A binder at this site had to cover a mixed surface, where aliphatic and aromatic side chains lay beside small residues that left the helix backbone exposed, with charged groups scattered among them. The target was an AcrR-family DNA-binding transcriptional regulator from Microbacteriaceae, and the binder was a 64-residue minibinder. All structures and effects on binding came from a computer model's assessment of the interface, and none was measured.

Target sequence: MPGRTTRTEIIAAAEHLFVEYGAASTLEEIAAEARISKGGLLYHFPSKEALRSTVCQEVVDRLWRAVHSLVAAEDDGRPGALLRAYVRALTGDSAGAARVFQPSALPQLFHETPGTTDVLHEDAERWRAAFAADGIERADCLVIRHSAEGAATAAGEGYIDGEELLIIRNRLLSMIDSTQLR

Starting binder: SFLRRIYRYLARSGDEDAILAFLVFISFLRRLSLLGNSEESQRLKRRASRRFFRFLAEFRRRRR

This is the structural model for those sequences.
């Protein structure tokens, strides 16, 4: 097993409790979930705000890593490699990646503090830059990208089932193929 | 729910563009929720909803 640090366990406990209880979660509850004292938690995270910003960063980095790990070797360096991986990650290939788009308390927490606002702004900027470099016409990329995000949300809400999610996935991948034939 | 019924209506049509428009709308609502419950966020949600329901009304007219 890869080793877990106390810091990593605090972040995981905080994410869990922020998802379940939102802003009402206390540092004492988070410390208890992580099986440490409040003083031990404060050594790593001097405030709830610092912890929340770090959790926000981990959540957005999880999607970033998952998508980049799903870039197929045969796609690498070709137009649409990132967009294909994005579609796949959000439509079933990464259990943790779609969580960003699931309707939960988590997104609402991220906009209650200046620190989480900065994290989300910088994340949006790096995705904008990454997709700008992906080689798909901007209008096509926006439609396909946001459709994949909406599919992840709809699946999380129960509006669509797993079979319907796969149908949507295949259509989005086919749309990417079509842009490459032009 | 209301959004689920809209999805089912659009899905039964087989119109892929209508389904994608719905999914983009859902993504946009999700992103606006990241702004919290401010008056600005609610105003933007109402604007996005009006735009989508204009699309839906036009979609219904075409199918008559």
């Amino acid at each position: 097993m890869p080793g877990r640090t106390t810091r990593t366990e605090i972040i995981a406990a905080a994410e869990h409790l922020f998802v379940e209880y939102g802003a009402a979660s206390t540092l004492e509850e988070i410390a208890a979930e992580a099986r440490i004292s409040k003083g031990g938690l404060l050594y790593h995270f001097p405030s709830k705000e610092a912890l929340r910003s770090t959790v926000c960063q981990e959540v957005v980095d999880r999607l970033w890593r998952a998508v980049h790990s799903l870039v197929a070797a045969e796609d690498d360096g070709r137009p649409g490699a990132l967009l294909r991986a994005y579609v796949r990650a959000l439509t079933g290939d990464s259990a943790g990646a779609a969580r960003v788009f699931q309707p939960s308390a988590l997104p609402q927490l991220f906009h209650e503090t200046p620190g989480t606002t900065d994290v989300l702004h910088e994340d949006a900027e790096r995705w904008r830059a990454a997709f700008a470099a992906d080689g798909i016409e901007r209008a096509d990329c926006l439609v396909i990208r946001h459709s994949a995000e909406g599919a992840a949300t709809a699946a999380g809400e129960g509006y669509i089932d797993g079979e319907e999610l796969l149908i949507i996935r295949n259509r989005l991948l086919s749309m990417i193929d079509s842009t490459q034939l032009r | 729910s209301f959004l689920r019924r809209i999805y089912r209506y659009l899905a039964r049509s087989g119109d892929e563009d209508a389904i994608l428009a719905f999914l983009v709308f859902i993504s946009f609502l999700r992103r606006l929720s990241l702004l919290g419950n401010s008056e600005e966020s609610q105003r933007l949600k109402r604007r996005a909803s009006r735009r989508f329901f204009r699309f839906l009304a036009e979609f219904r007219r075409r199918r008559r």

Each mutant was made from, and compared with, the working design, meaning the best one up to that point. All swaps were in the binder.

## Position 23

Swapping leucine 23 to isoleucine made computed binding fall sharply. From the binder's second helix, Leu23 had nestled against the target's Ser147, Gly150, Ala151 and Ile168, whereas the mutant could not be placed reliably. Isoleucine is just as hydrophobic but branches closer to the backbone, so shape was the likely problem. Leucine stayed.

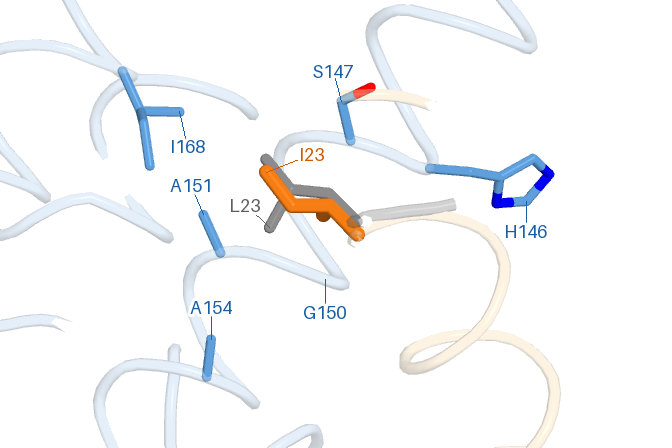
Leucine 23 to isoleucine, overlaid on the earlier pose, with the old side chain gray, the new one orange and target residues, including Ser147, Gly150, Ala151 and Ile168, blue. These views use one predicted model apiece and draw its polar contacts as dashes; the text goes by what most predictions agree on, which may be fewer bonds.

## Position 26

The isoleucine 26 to leucine mutant ranked better and became the working design. Ile26 had rested on the target's Gly150 and Thr153. Leu26 kept Thr153 and exchanged Gly150 for Ala154 and Tyr159, while the binder's Phe22 also came against Tyr159. Moving the branch outward may have let the side chain reach farther along the target.

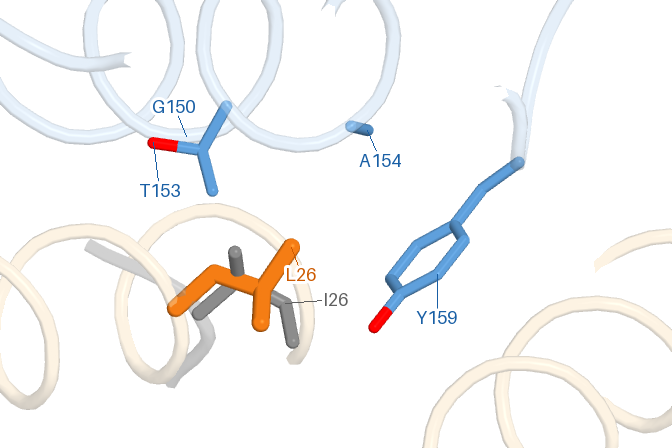
Isoleucine 26 to leucine, beside target Gly150, Thr153, Ala154 and Tyr159.

## Position 24

Changing valine 24 to histidine gave a far poorer predicted binder, which was dropped. Val24 had lain against the target's His146, and with histidine there was no dependable model of the complex. A larger, more polar ring probably fitted badly in a space suited to a compact hydrocarbon.

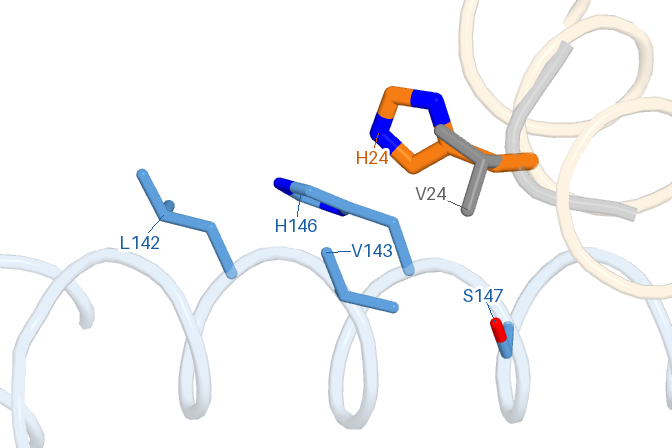
Valine 24 to histidine, overlaid on the earlier pose near target Leu142, Val143, His146 and Ser147.

## Positions 30 and 34

A mutant combining arginine 30 to isoleucine with leucine 34 to valine scored far below the working design. Arg30 had touched the target's Phe101 and Pro103 and hydrogen-bonded to the backbone of Gln102, while Leu34 had met target Phe110. The mutant's position on the target was uncertain. Both swaps shortened a side chain, and one removed a hydrogen-bond donor, but this pairing could not separate their effects. Neither was kept.

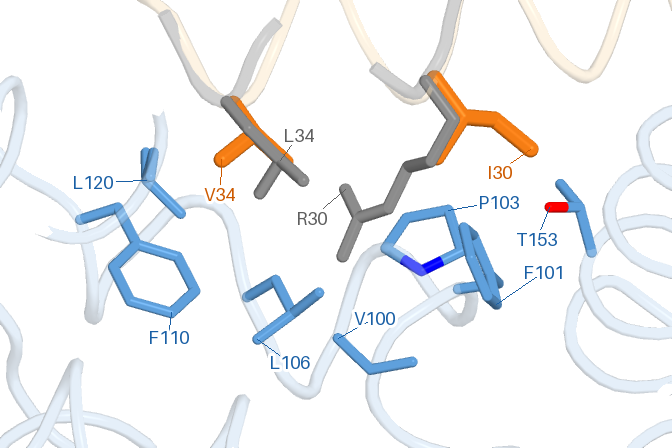
Arginine 30 to isoleucine and leucine 34 to valine, overlaid on the earlier pose near target Phe101, Pro103, Leu106 and Phe110.

## Positions 8 and 30

Together, arginine 8 to glutamate and arginine 30 to aspartate were predicted to destabilize the complex severely. Arg8 had formed a salt bridge with the target's Glu164 and a hydrogen bond to the backbone of Tyr159, and Arg30 had engaged the target from Phe101 to Pro103. No trustworthy binding arrangement remained. Carboxylates cannot donate hydrogen bonds as arginine does, and Glu8 might have repelled Glu164, though either swap could have caused the loss. Both arginines stayed.

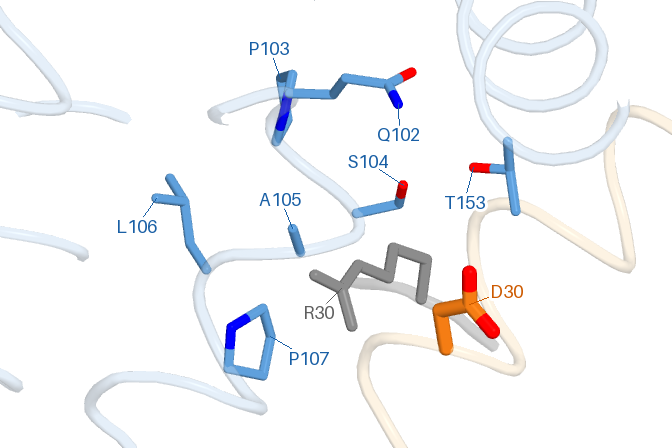
Arginine 30 to aspartate, with target residues Gln102 through Pro107 and Thr153.

## Position 22

With phenylalanine 22 changed to isoleucine, the design ranked far worse. Phe22 had leaned on the target's Tyr159, and the mutant could not be docked with any certainty. A broad aromatic ring may have offered the tyrosine a surface that isoleucine could not match. Phenylalanine was retained.

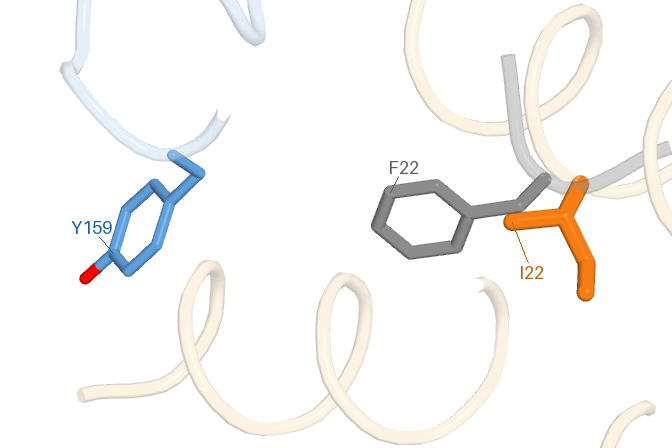
Phenylalanine 22 to isoleucine, next to target Tyr159.

## Position 4

Computed binding went up on swapping arginine 4 to glutamate, and the change was carried forward. Arg4, in the first helix, had contacted the target's Tyr159 and hydrogen-bonded to the backbone of Gly158. Glu4 kept only the tyrosine contact, so the contacts did not explain the gain. Possibly an acid near the helix's amino terminus suited the helix dipole, or eased repulsion within this arginine-rich binder.

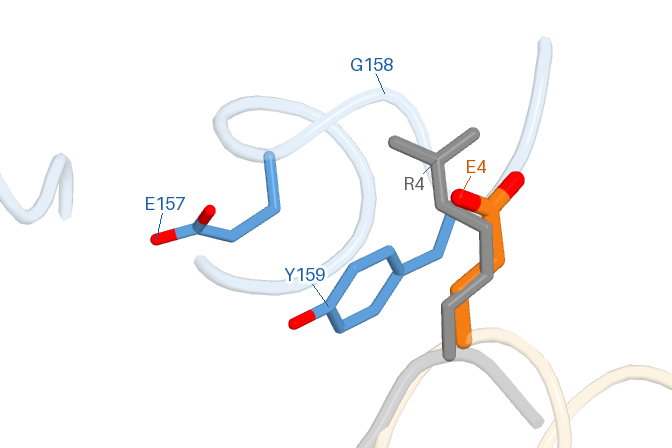
Arginine 4 to glutamate, beside target Glu157, Gly158 and Tyr159.

## Position 30

On its own, arginine 30 to isoleucine scored far below the working design and was discarded. Arg30 had lain against the target's Phe101, Pro103 and Leu106 while hydrogen-bonding to the backbone of Phe101, Gln102 and Pro103. The mutant had no reliable placement, probably because isoleucine lacked both the reach and the polar tip. This swap could thus have accounted for the earlier loss alongside valine 34, whose own effect remained unknown.

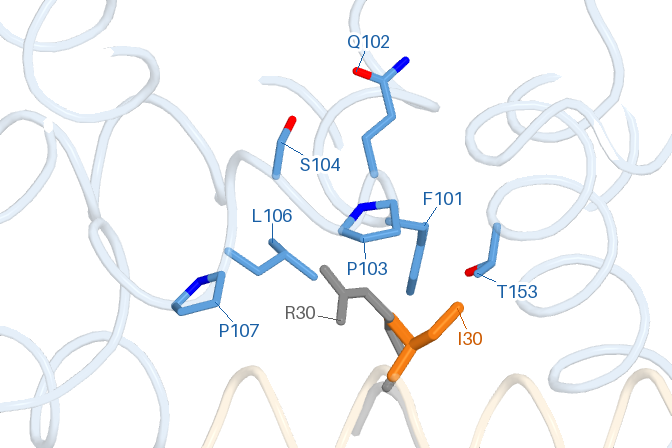
Arginine 30 to isoleucine, overlaid on the earlier pose near target Phe101, Gln102, Pro103 and Leu106.

## Position 3

Swapping leucine 3 to histidine produced a better predicted binder, which became the working design. His3 sat against the target's Tyr159, as Leu3 had. Elsewhere, binder Tyr7 gained contact with target Glu164, binder Leu20 reached target Leu172, and binder Ser27 hydrogen-bonded to target His146. The binder's Leu26 and Arg30 lost touch with Tyr159 and Pro103, respectively. The benefit may have come from a small resettling of the whole interface.

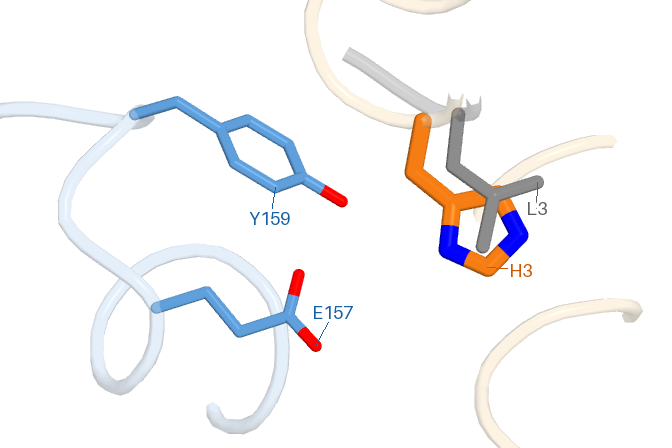
Leucine 3 to histidine, near target Glu157 and Tyr159.

## Position 33

The serine 33 to tryptophan mutant ranked far worse and was set aside. Both side chains, late in the second helix, only grazed the target's Pro107, although the binder's Leu20 lost its contact with target Leu172. The large ring thus added hydrophobic surface without finding a new partner. These small contact changes did not explain so large a drop.

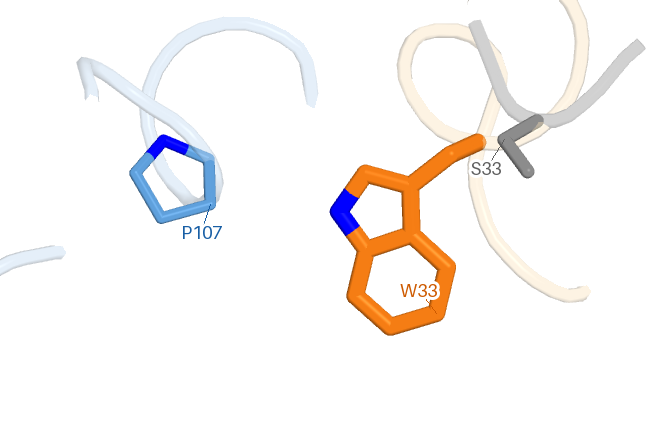
Serine 33 to tryptophan, beside target Pro107.

## Glutamate at position 20

Changing leucine 20 to glutamate was predicted to destabilize the complex greatly. Leu20 had covered the target's Leu172 and Met175, and the mutant yielded no convincing bound structure. Burying a carboxylate against those nonpolar side chains would probably strip away its water without supplying a countercharge. Leucine was kept.

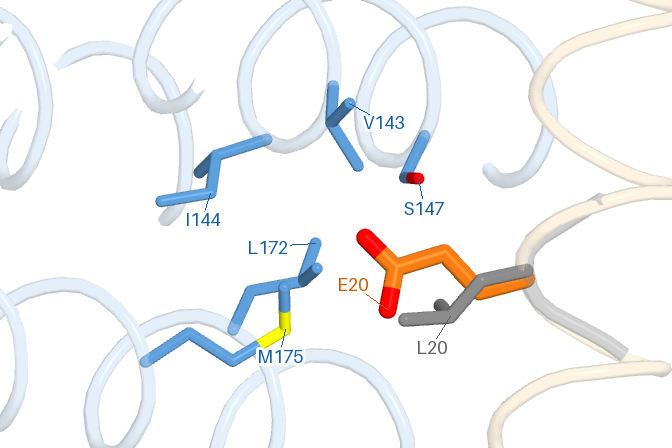
Leucine 20 to glutamate, overlaid on the earlier pose near target Val143, Ser147, Leu172 and Met175.

## Positions 16 and 28

The mutant pairing glutamate 16 to glutamine with phenylalanine 28 to glutamate scored above the working design, and both swaps were adopted. Glu16 had made a salt bridge with the target's Arg171, which Gln16 merely brushed. Phe28 had rested on target His146, whereas Glu28 had no lasting partner on the target.

His146 now hydrogen-bonded to the binder's Arg31 instead of its Ser27. Arg31 also no longer sat near the like charge of target Arg145, while binder Arg30 lost a hydrogen bond to the backbone of target Val100. Better surroundings for Arg31 may have outweighed the losses, but neither swap could be credited individually.

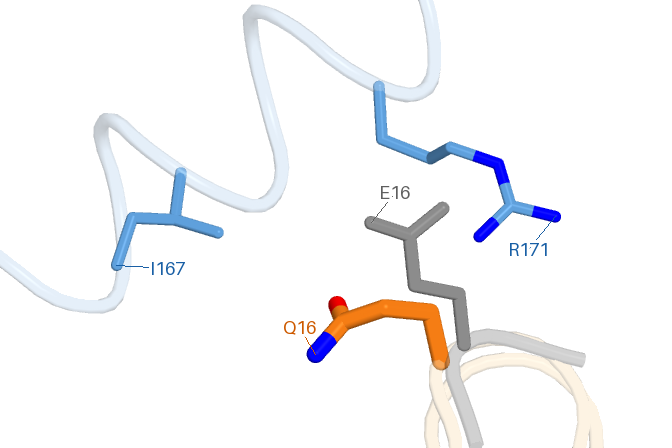
Glutamate 16 to glutamine, near target Ile167 and Arg171.

## Position 32

Swapping leucine 32 to isoleucine left computed binding about the same, so leucine stayed. Neither side chain made persistent contact with the target, which probably explained why this second-helix position tolerated the change. Binder Gln16 gained packing and a hydrogen bond with target Arg171, and binder Arg30 regained its bond to the target's Val100 backbone, without a clear benefit.

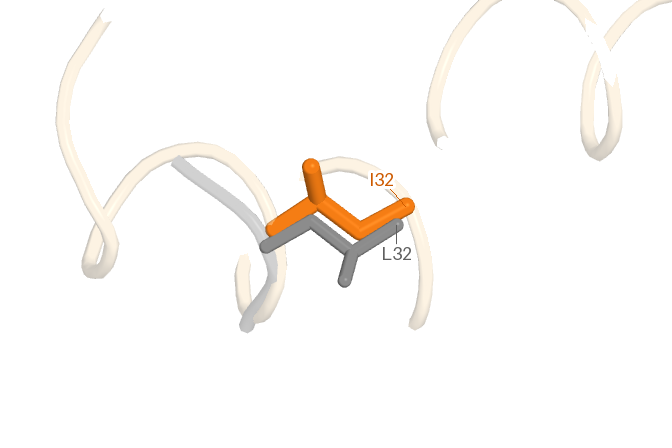
Leucine 32 to isoleucine, with no target residue near enough to be drawn.

## Glycine at position 20

Computed binding dropped steeply when leucine 20 was changed to glycine, and the swap was rejected. No side chain remained to cover the target's Leu172 and Met175, and the mutant could not be positioned with confidence. Glycine can also loosen a helix. Together with the glutamate result, this suggested a need for nonpolar bulk here.

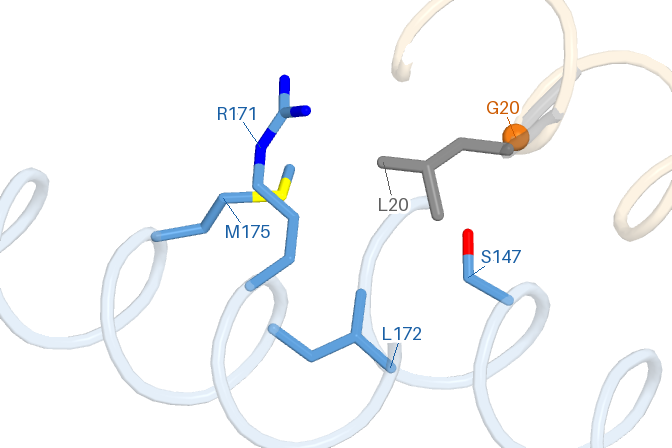
Leucine 20 to glycine, overlaid on the earlier pose near target Ser147, Arg171, Leu172 and Met175.

## Position 37

The asparagine 37 to histidine mutant ranked about level with the working design and was not adopted. This loop position had no sustained contact with the target before or after the swap, so there was presumably little to gain or lose.

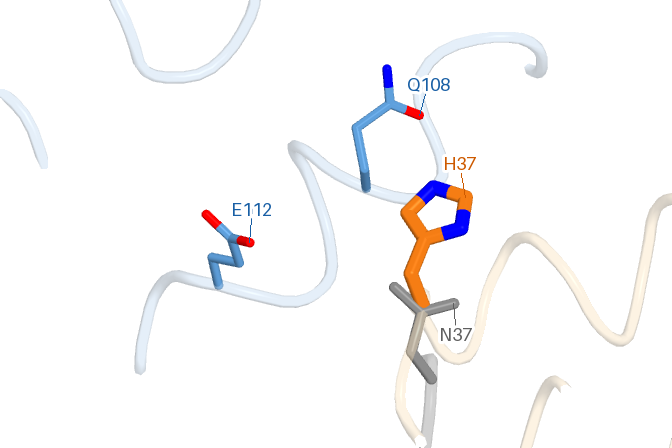
Asparagine 37 to histidine, with target Gln108 and Glu112.

## The resulting design

The best design carried leucine 3 to histidine, arginine 4 to glutamate, glutamate 16 to glutamine, isoleucine 26 to leucine and phenylalanine 28 to glutamate. It ranked far better than the starting binder, and its interface was predicted with confidence.

Final binder: SFHERIYRYLARSGDQDAILAFLVFLSELRRLSLLGNSEESQRLKRRASRRFFRFLAEFRRRRR

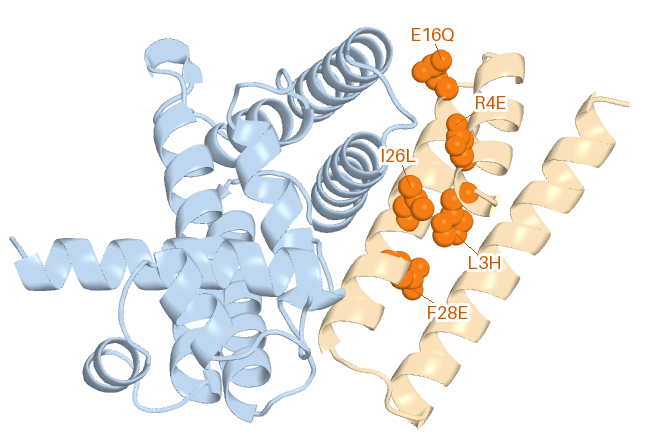
The final complex, with the target pale blue, the binder pale orange and side chains that differ from the start as orange spheres.

## What the predictions favored

The predictions favored closely fitted nonpolar side chains along the binder's second helix: Leu20 on target Leu172 and Met175, Leu23 on the patch around Gly150, compact Val24 by His146, and Leu26 by Ala154. Phenylalanine was preferred to isoleucine at position 22. Binder Leu34 covered target Leu106 and Phe110, though it was never varied alone.

Around this core, the binder's His3, Glu4 and Tyr7 gathered on target Tyr159, and its Arg8, Asp17 and Arg31 paired with the target's Glu164, Arg171 and Glu149, respectively. Binder Ser27 also hydrogen-bonded to Glu149. Arginine was favored at position 30, beside target Phe101, although its backbone hydrogen bonds varied between models and were absent from the final one.

The changes to avoid, by these predictions, were an acid or glycine at position 20, branching near the backbone at 22, 23, 26 or 30, a polar ring at 24, tryptophan at 33, and acids at 8 and 30 together.